# Editing a nanobody against ATP synthase subunit delta

The target, ATP synthase subunit delta from Clostridia: MSNRSLARRYAQALFLSSQEKDMLNEVEAELKMVVKTIEDSEQLAAIINRDVISPDEKKALLVKVFDGKISSQTMNFIKLVLDKRREKYLQEMLVEYTILANTARNMLEAEVRTAAELSPRQEEQLKKSLSDFTGKEVLLKIELDPSLLGGVVIRIGDKVYDGSARQQLQSLKKRLESVHFEGDRGEIAT

The starting nanobody, numbered sequentially rather than by an antibody scheme: QVQLQESGGGLVQPGGSLRLSCAASGDVLRIYDAGWYRQAPGHQRELVAVKLSEDNIYYTESVKGRFTISRDNARKMVYLQMNSLKPEDTAVYYCNAFLEIRRGGRPEEEDYWGQGTQVTVSS

Predicted starting complex, target first:
Amino acid sequence: MSNRSLARRYAQALFLSSQEKDMLNEVEAELKMVVKTIEDSEQLAAIINRDVISPDEKKALLVKVFDGKISSQTMNFIKLVLDKRREKYLQEMLVEYTILANTARNMLEAEVRTAAELSPRQEEQLKKSLSDFTGKEVLLKIELDPSLLGGVVIRIGDKVYDGSARQQLQSLKKRLESVHFEGDRGEIAT
Amino acid sequence: QVQLQESGGGLVQPGGSLRLSCAASGDVLRIYDAGWYRQAPGHQRELVAVKLSEDNIYYTESVKGRFTISRDNARKMVYLQMNSLKPEDTAVYYCNAFLEIRRGGRPEEEDYWGQGTQVTVSS
Repeated sequence: MSNRSLARRYAQALFLSSQEKDMLNEVEAELKMVVKTIEDSEQLAAIINRDVISPDEKKALLVKVFDGKISSQTMNFIKLVLDKRREKYLQEMLVEYTILANTARNMLEAEVRTAAELSPRQEEQLKKSLSDFTGKEVLLKIELDPSLLGGVVIRIGDKVYDGSARQQLQSLKKRLESVHFEGDRGEIAT
Repeated sequence: QVQLQESGGGLVQPGGSLRLSCAASGDVLRIYDAGWYRQAPGHQRELVAVKLSEDNIYYTESVKGRFTISRDNARKMVYLQMNSLKPEDTAVYYCNAFLEIRRGGRPEEEDYWGQGTQVTVSS
């Protein structure tokens, strides 16, 4: 029905292979450069957009232009697109790839070390709290670490958030000094 | 007139296997690119597998090693072999393909979606 589905299918394939190789951002930048270079060059655009020019001739030209400037991951994708005569959808493929890459960047993984197993409810509450704090969709990777004195240690990228028992005791102490008292304990759990 | 129709879904136990079929009917000359997608209740449709060529086949991580996409142009069919099924594989499965068709005596190329087939893996 729509050329968007075709472009999306190719972009999804590139996204999956690039994600597997941890090259999402590199491939995005390289594909942007390829599309822009073709758009900005009347000579290159004229050759790439002509149906009478064979895929092999188009590939040889793009190798001359981009060899040494893009990864083999991006080059192999462009060669596939040319072999399939899909080069007229290349801009749409970039648009769809960028959507996928942006969505993936809005998800983040939180490594969680805890002294004791979390219940399913505690995991859900932690995930929600971290999502609210970061503004992103959080995936928990939970590891049991009996050497912790209590509480949790959470790592997101290079940042570490230590909710150890020491910090929890200080937080509780501060709350007891200021509360009633919305009821302590019950709402300490809130 | 041209359409894709999935079949082969059903109820299966964990660890079981199913083979989904997608038939391209009407005046279809060839199946080019093909893919399988799935949608669980309350979730967005997600890619499962895509076949762009014999050498360019990709799977979402959760199904790698368990699912295999294939295509048979003589029969105008796309398949998804699903092995070692898990409860999280429960979804409606959709076929999507880029087809060469004949319309008014002219060959044309167009993308089509199937209507879906339910796969349920009991937990």

Every structure and binding outcome here is a prediction, with no experimental measurement behind it.

## S53T, N56V and F98N

Together, S53T, N56V and F98N lowered predicted affinity. In the binder's CDR2, T53 only grazed target L80, while V56 lay against it as the asparagine had. In CDR3, N98 traded the phenylalanine's packing on target L6 and R86 for a hydrogen bond to R86. The binder also lost D33's packing on target R9 and L52's backbone hydrogen bond to target K84. No single edit could be blamed, and the starting design remained the parent.

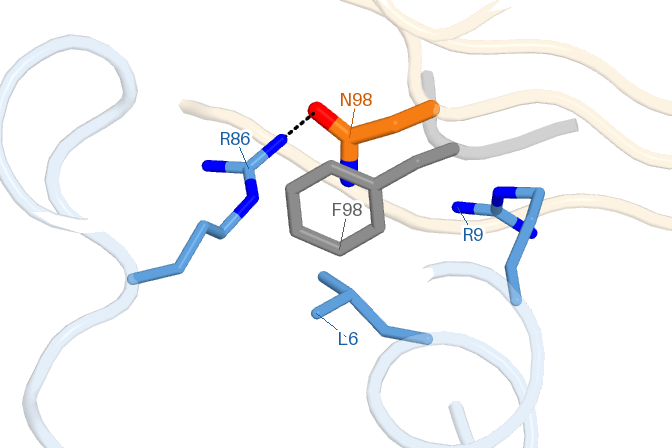
F98N near target L6, R9 and R86, with the old side chain gray, the new one orange and target residues blue. Each close-up shows one of several predicted models, with close polar atoms joined by dashes; a bond that most other predictions lack is treated as absent in the text.

## N56V

With N56V alone, modelled binding suffered badly, and the edit was dropped. The binder's N56 had rested on target L80, but the variant had no reliable pose. Valine had reached that same leucine in the previous variant, so the contacts don't explain a loss this large.

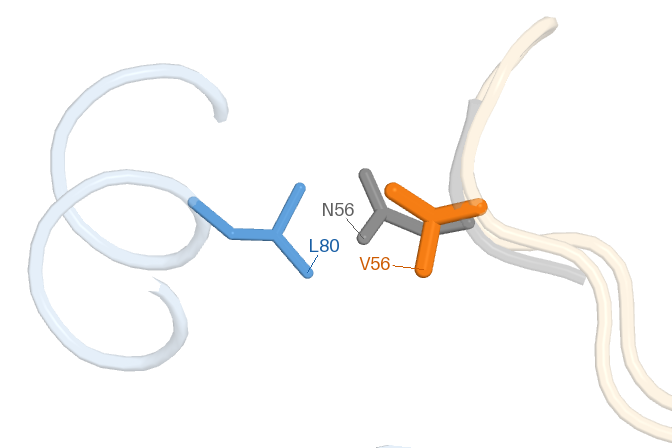
N56V beside target L80.

## F98N

On its own, F98N helped predicted binding, and this variant became the parent. The binder's N98 still packed against target L6 and now hydrogen-bonded to R86. Binder D111 also gained contact with L6, although D33 stopped packing on target R9. A small polar amide may suit the charged end of R86 better than an aromatic ring does.

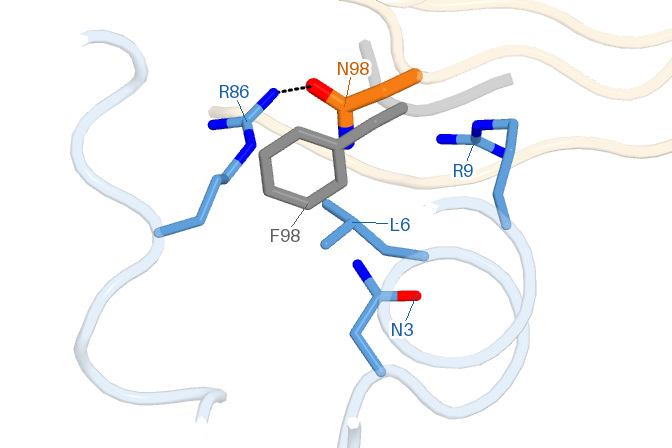
F98N among target N3, L6, R9 and R86.

## S53Y

S53Y made the binder a much weaker predicted partner than the parent and was discarded. The CDR2 serine had only brushed target L80, whereas the tyrosine leaned on target K84. The ring may have been too bulky here, though the new contact doesn't itself account for the drop.

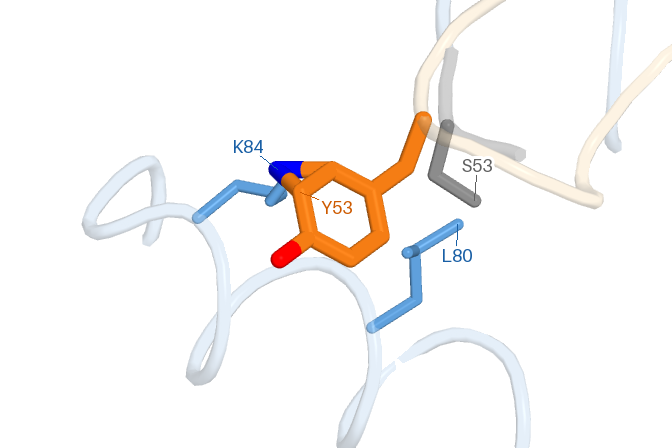
S53Y beside target L80 and K84.

## A34K, L52V and N98L

Combining A34K, L52V and N98L sent computed binding sharply downward, leaving no trustworthy pose, so the parent stood. A34K put a positive charge in CDR1 near target R9. L52V shortened a side chain that had nestled against target Y10, A13 and L80, and N98L removed the amide that bonded to target R86. Any of these could have contributed.

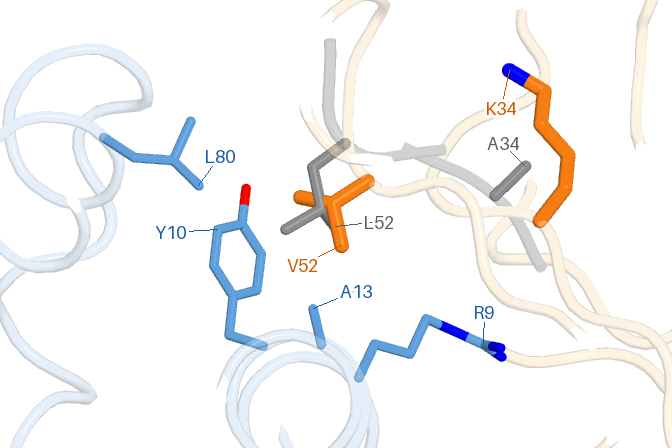
L52V and A34K near target R9, Y10, A13 and L80.

## D55E, N56V and N98L

The set D55E, N56V and N98L was predicted to be strongly affinity-reducing and was not kept. No dependable pose emerged. The binder's D55 had made no lasting target contact, while N98L again gave up the hydrogen bond to target R86. N56V had already been damaging alone, making it a plausible but unproven cause.

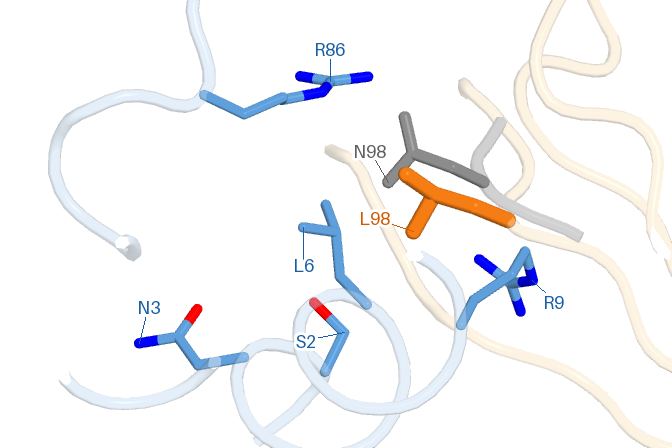
N98L near target S2, N3, L6, R9 and R86.

## L52K

Predicted affinity was severely compromised by L52K, and the leucine stayed. The variant could not be placed reliably on the target. Lysine would bring a charge into the largely nonpolar patch of target Y10, A13 and L80, with positive R9 nearby, which probably fits poorly.

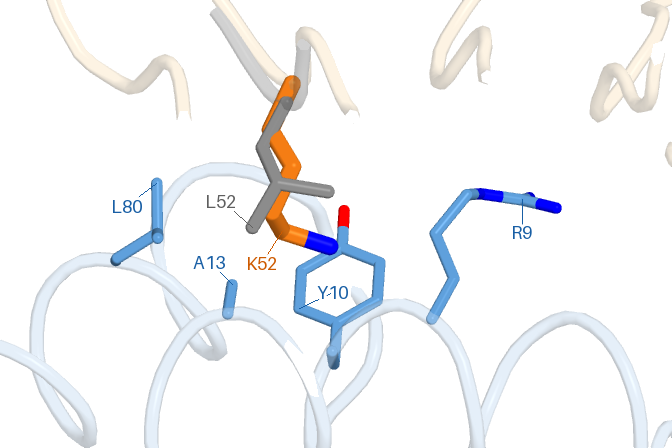
L52K laid onto the earlier design's pose, with target R9, Y10, A13 and L80.

## D33E

With D33E, modelled binding improved, giving a new parent. The CDR1 aspartate had formed salt bridges with target R9 and R86, and had both packed against and hydrogen-bonded to Y10. Glutamate kept the Y10 and R86 interactions and added packing on target L6, but gave up the R9 salt bridge. Binder L52 gained contact with R9 and lost its backbone bond to target K84. The extra methylene may let the acid reach R86 while offering more nonpolar surface.

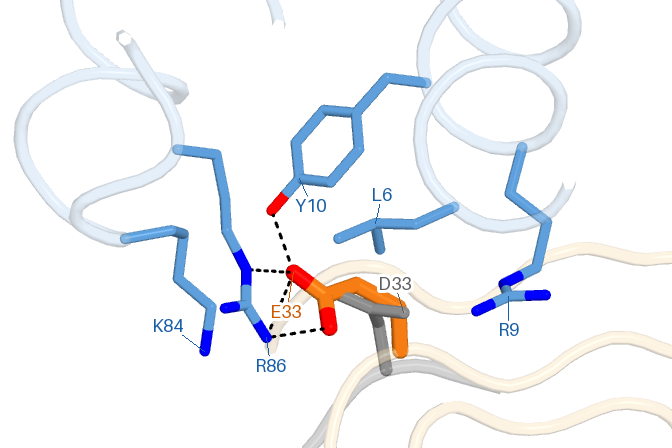
D33E among target L6, R9, Y10, K84 and R86.

## L52R, Y58H and E109G

Together, L52R, Y58H and E109G greatly hindered predicted binding, with no credible pose, and none was carried forward. Arginine replaced a leucine lying against target R9, Y10 and A13. Histidine shrank the CDR2 ring covering target A13, L16 and S17, and glycine removed a CDR3 salt bridge to target R86. Their separate costs could not be told apart.

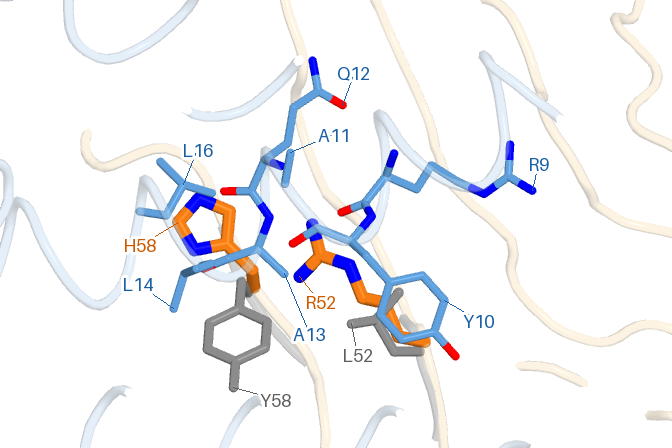
L52R and Y58H laid onto the earlier design's pose, near target R9, Y10, A13 and L16.

## V50A

V50A left the binder about as potent as the parent in the predictions, and the valine was retained. It had packed on target R9 and A13 from CDR2, whereas alanine only skimmed R9. Binder L47 and L52 lost packing on target L16 and R9, respectively. Meanwhile, binder E33 reached target K84, and binder N96 and D111 hydrogen-bonded to target S5, perhaps offsetting those losses.

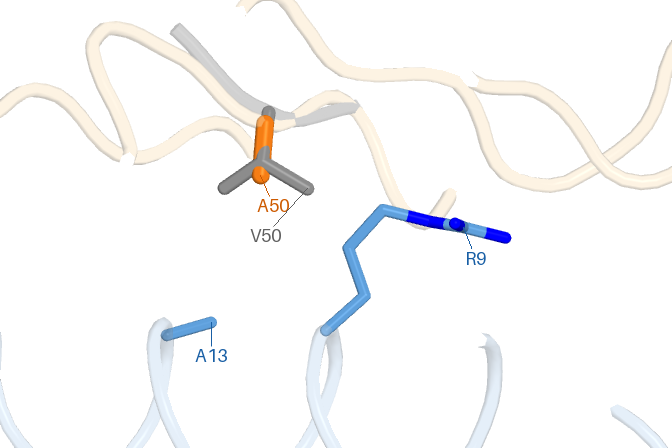
V50A beside target R9 and A13.

## L52Q, Y58H and N98A

For L52Q, Y58H and N98A together, computed binding fell steeply, and the parent was unchanged. Q52 merely grazed the target surface that leucine had packed against. H58 held onto target A13 and L16 but not S17, A98 lost the hydrogen bond to target R86, and binder E33 came off target L6. The interface loosened in several places at once.

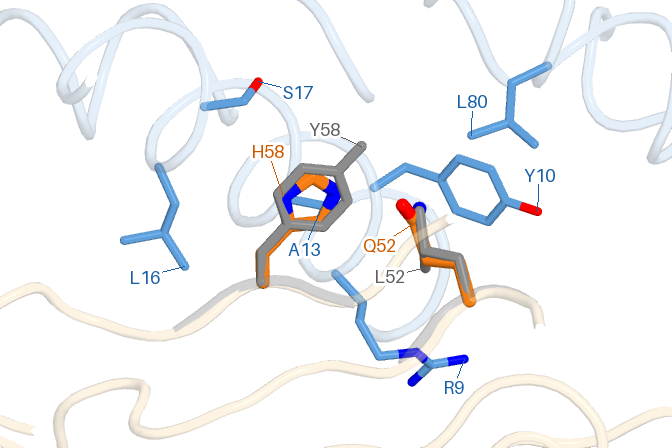
L52Q and Y58H with target R9, Y10, A13, L16, S17 and L80, the old binder laid onto the new pose.

## L52F

L52F came out as strongly affinity-reducing in the model and was set aside. No convincing pose remained to replace leucine's fit against target R9, Y10 and A13. Phenylalanine is also hydrophobic, so this site appears to depend on size and shape as well as nonpolar character.

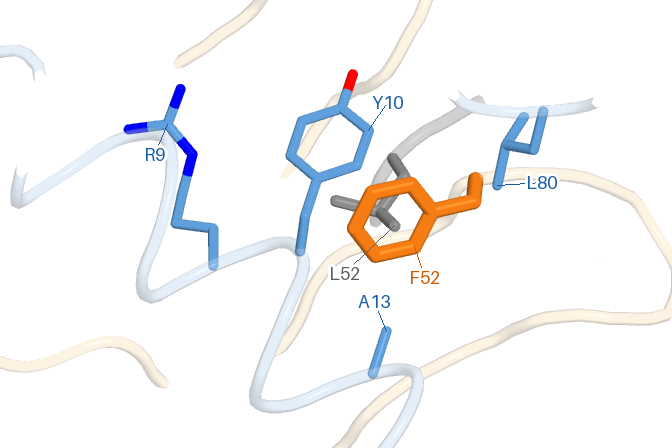
L52F near target R9, Y10, A13 and L80.

## A34I, A97S and E109D

The combination of A34I, A97S and E109D raised predicted affinity, and all were carried into the new parent. I34 in CDR1 and S97 in CDR3 only brushed target R9, like the alanines before them. D109 kept the salt bridge to target R86 with a shorter side chain. These nearly unchanged contacts don't explain the gain, which can be credited only to the set.

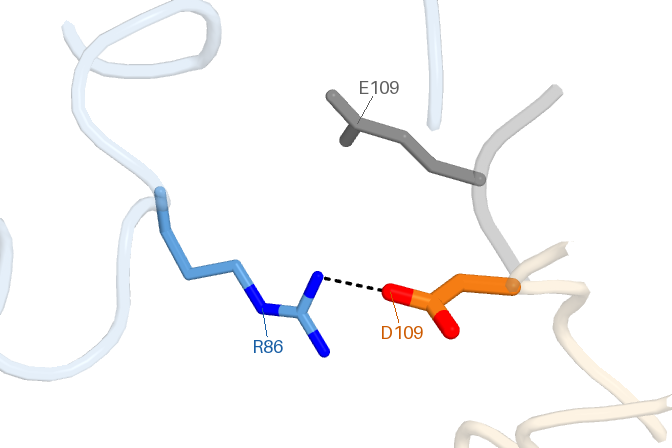
E109D beside target R86.

## Y58L

With Y58L, modelled binding suffered, so the tyrosine stayed. Leucine packed against the same target residues, A13, L16 and S17. The broad aromatic ring may simply cover this stretch of helix more fully.

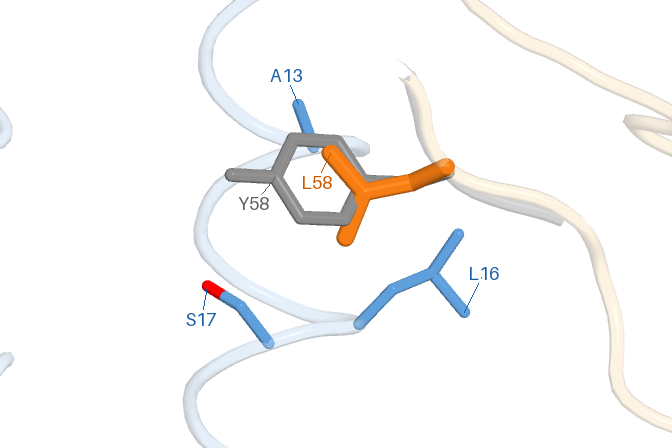
Y58L against target A13, L16 and S17.

## E33K, L52A and N96R

Made together, E33K, L52A and N96R badly hindered predicted binding, left no reliable pose and were discarded. E33K reversed the charge facing target R86, and L52A cut away most of a well-packed side chain. N96R replaced a CDR3 hydrogen-bond partner of target R9 with another arginine. Charge repulsion and lost packing are both plausible causes.

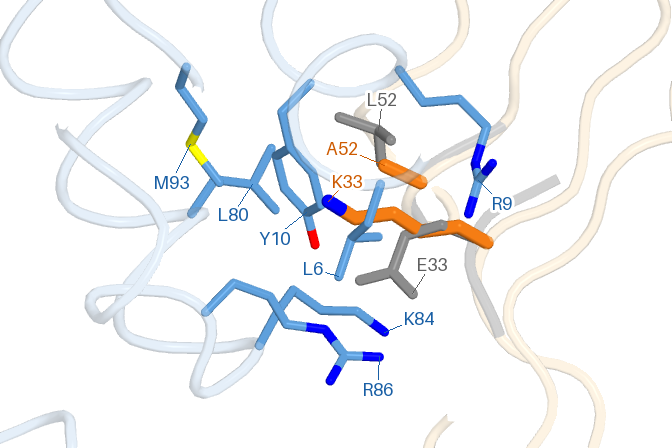
E33K and L52A laid onto the earlier design's pose, near target L6, R9, Y10, L80, K84 and R86.

## D109Y

D109Y left the binder less potent than the parent in the predictions and was not adopted. The aspartate had formed a salt bridge with target R86, which the tyrosine hardly reached. Losing that charge pairing is the likely reason.

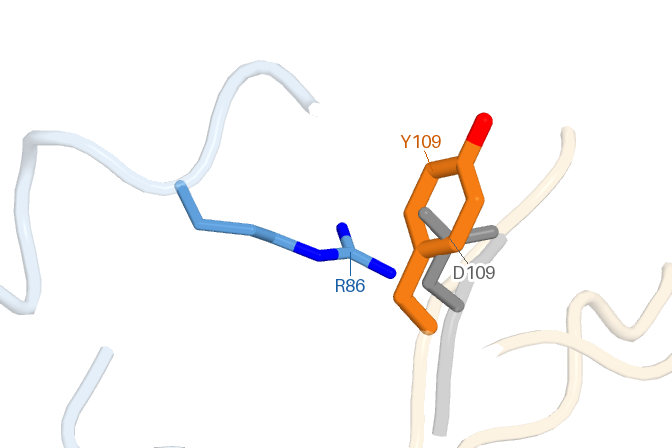
D109Y beside target R86.

## The final design

The best design carried D33E, A34I, A97S, F98N and E109D. It had a confidently modelled interface and was predicted to bind far better than the start.

Its sequence: QVQLQESGGGLVQPGGSLRLSCAASGDVLRIYEIGWYRQAPGHQRELVAVKLSEDNIYYTESVKGRFTISRDNARKMVYLQMNSLKPEDTAVYYCNSNLEIRRGGRPEDEDYWGQGTQVTVSS

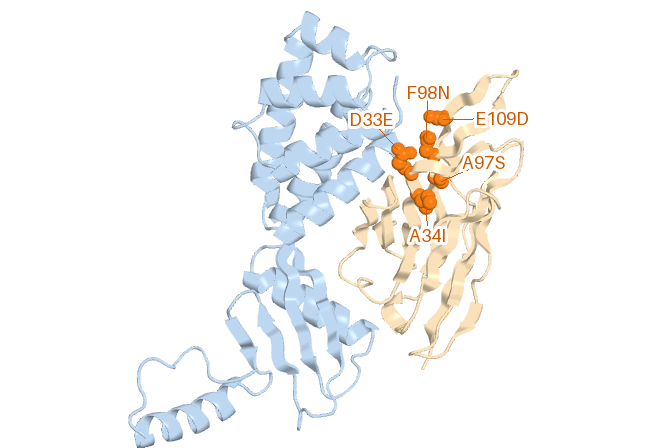
The final complex, with the target pale blue, the binder pale orange and side chains that differ from the start as orange spheres.

## What this target wants

The predictions favor acidic and polar partners for the target's arginines. Target R86 took salt bridges from binder E33 and D109 and a hydrogen bond from N98. Glutamate did better than aspartate at 33, and asparagine better than phenylalanine at 98. Target R9 paired with binder N96 and D111.

They also favor well-fitted packing along the target's helices. Leucine at binder position 52 covered target R9, Y10, A13 and L80, and every variant replacing it fared far worse, although only lysine and phenylalanine were tried alone. Tyrosine at 58 was preferred to leucine over target A13, L16 and S17, while position 50 tolerated alanine.

The binder's framework contributed too, though it was never edited. Y37 and L47 met target Q12, W113 bonded to target S5, and E61 and K64 formed salt bridges with target K141 and E20, respectively.

On the binder, the predictions argue against tyrosine at 53, valine at 56 and losing the acid at 109. Positive charges near target R9 and R86 also look unfavorable, though most were tried only alongside other edits.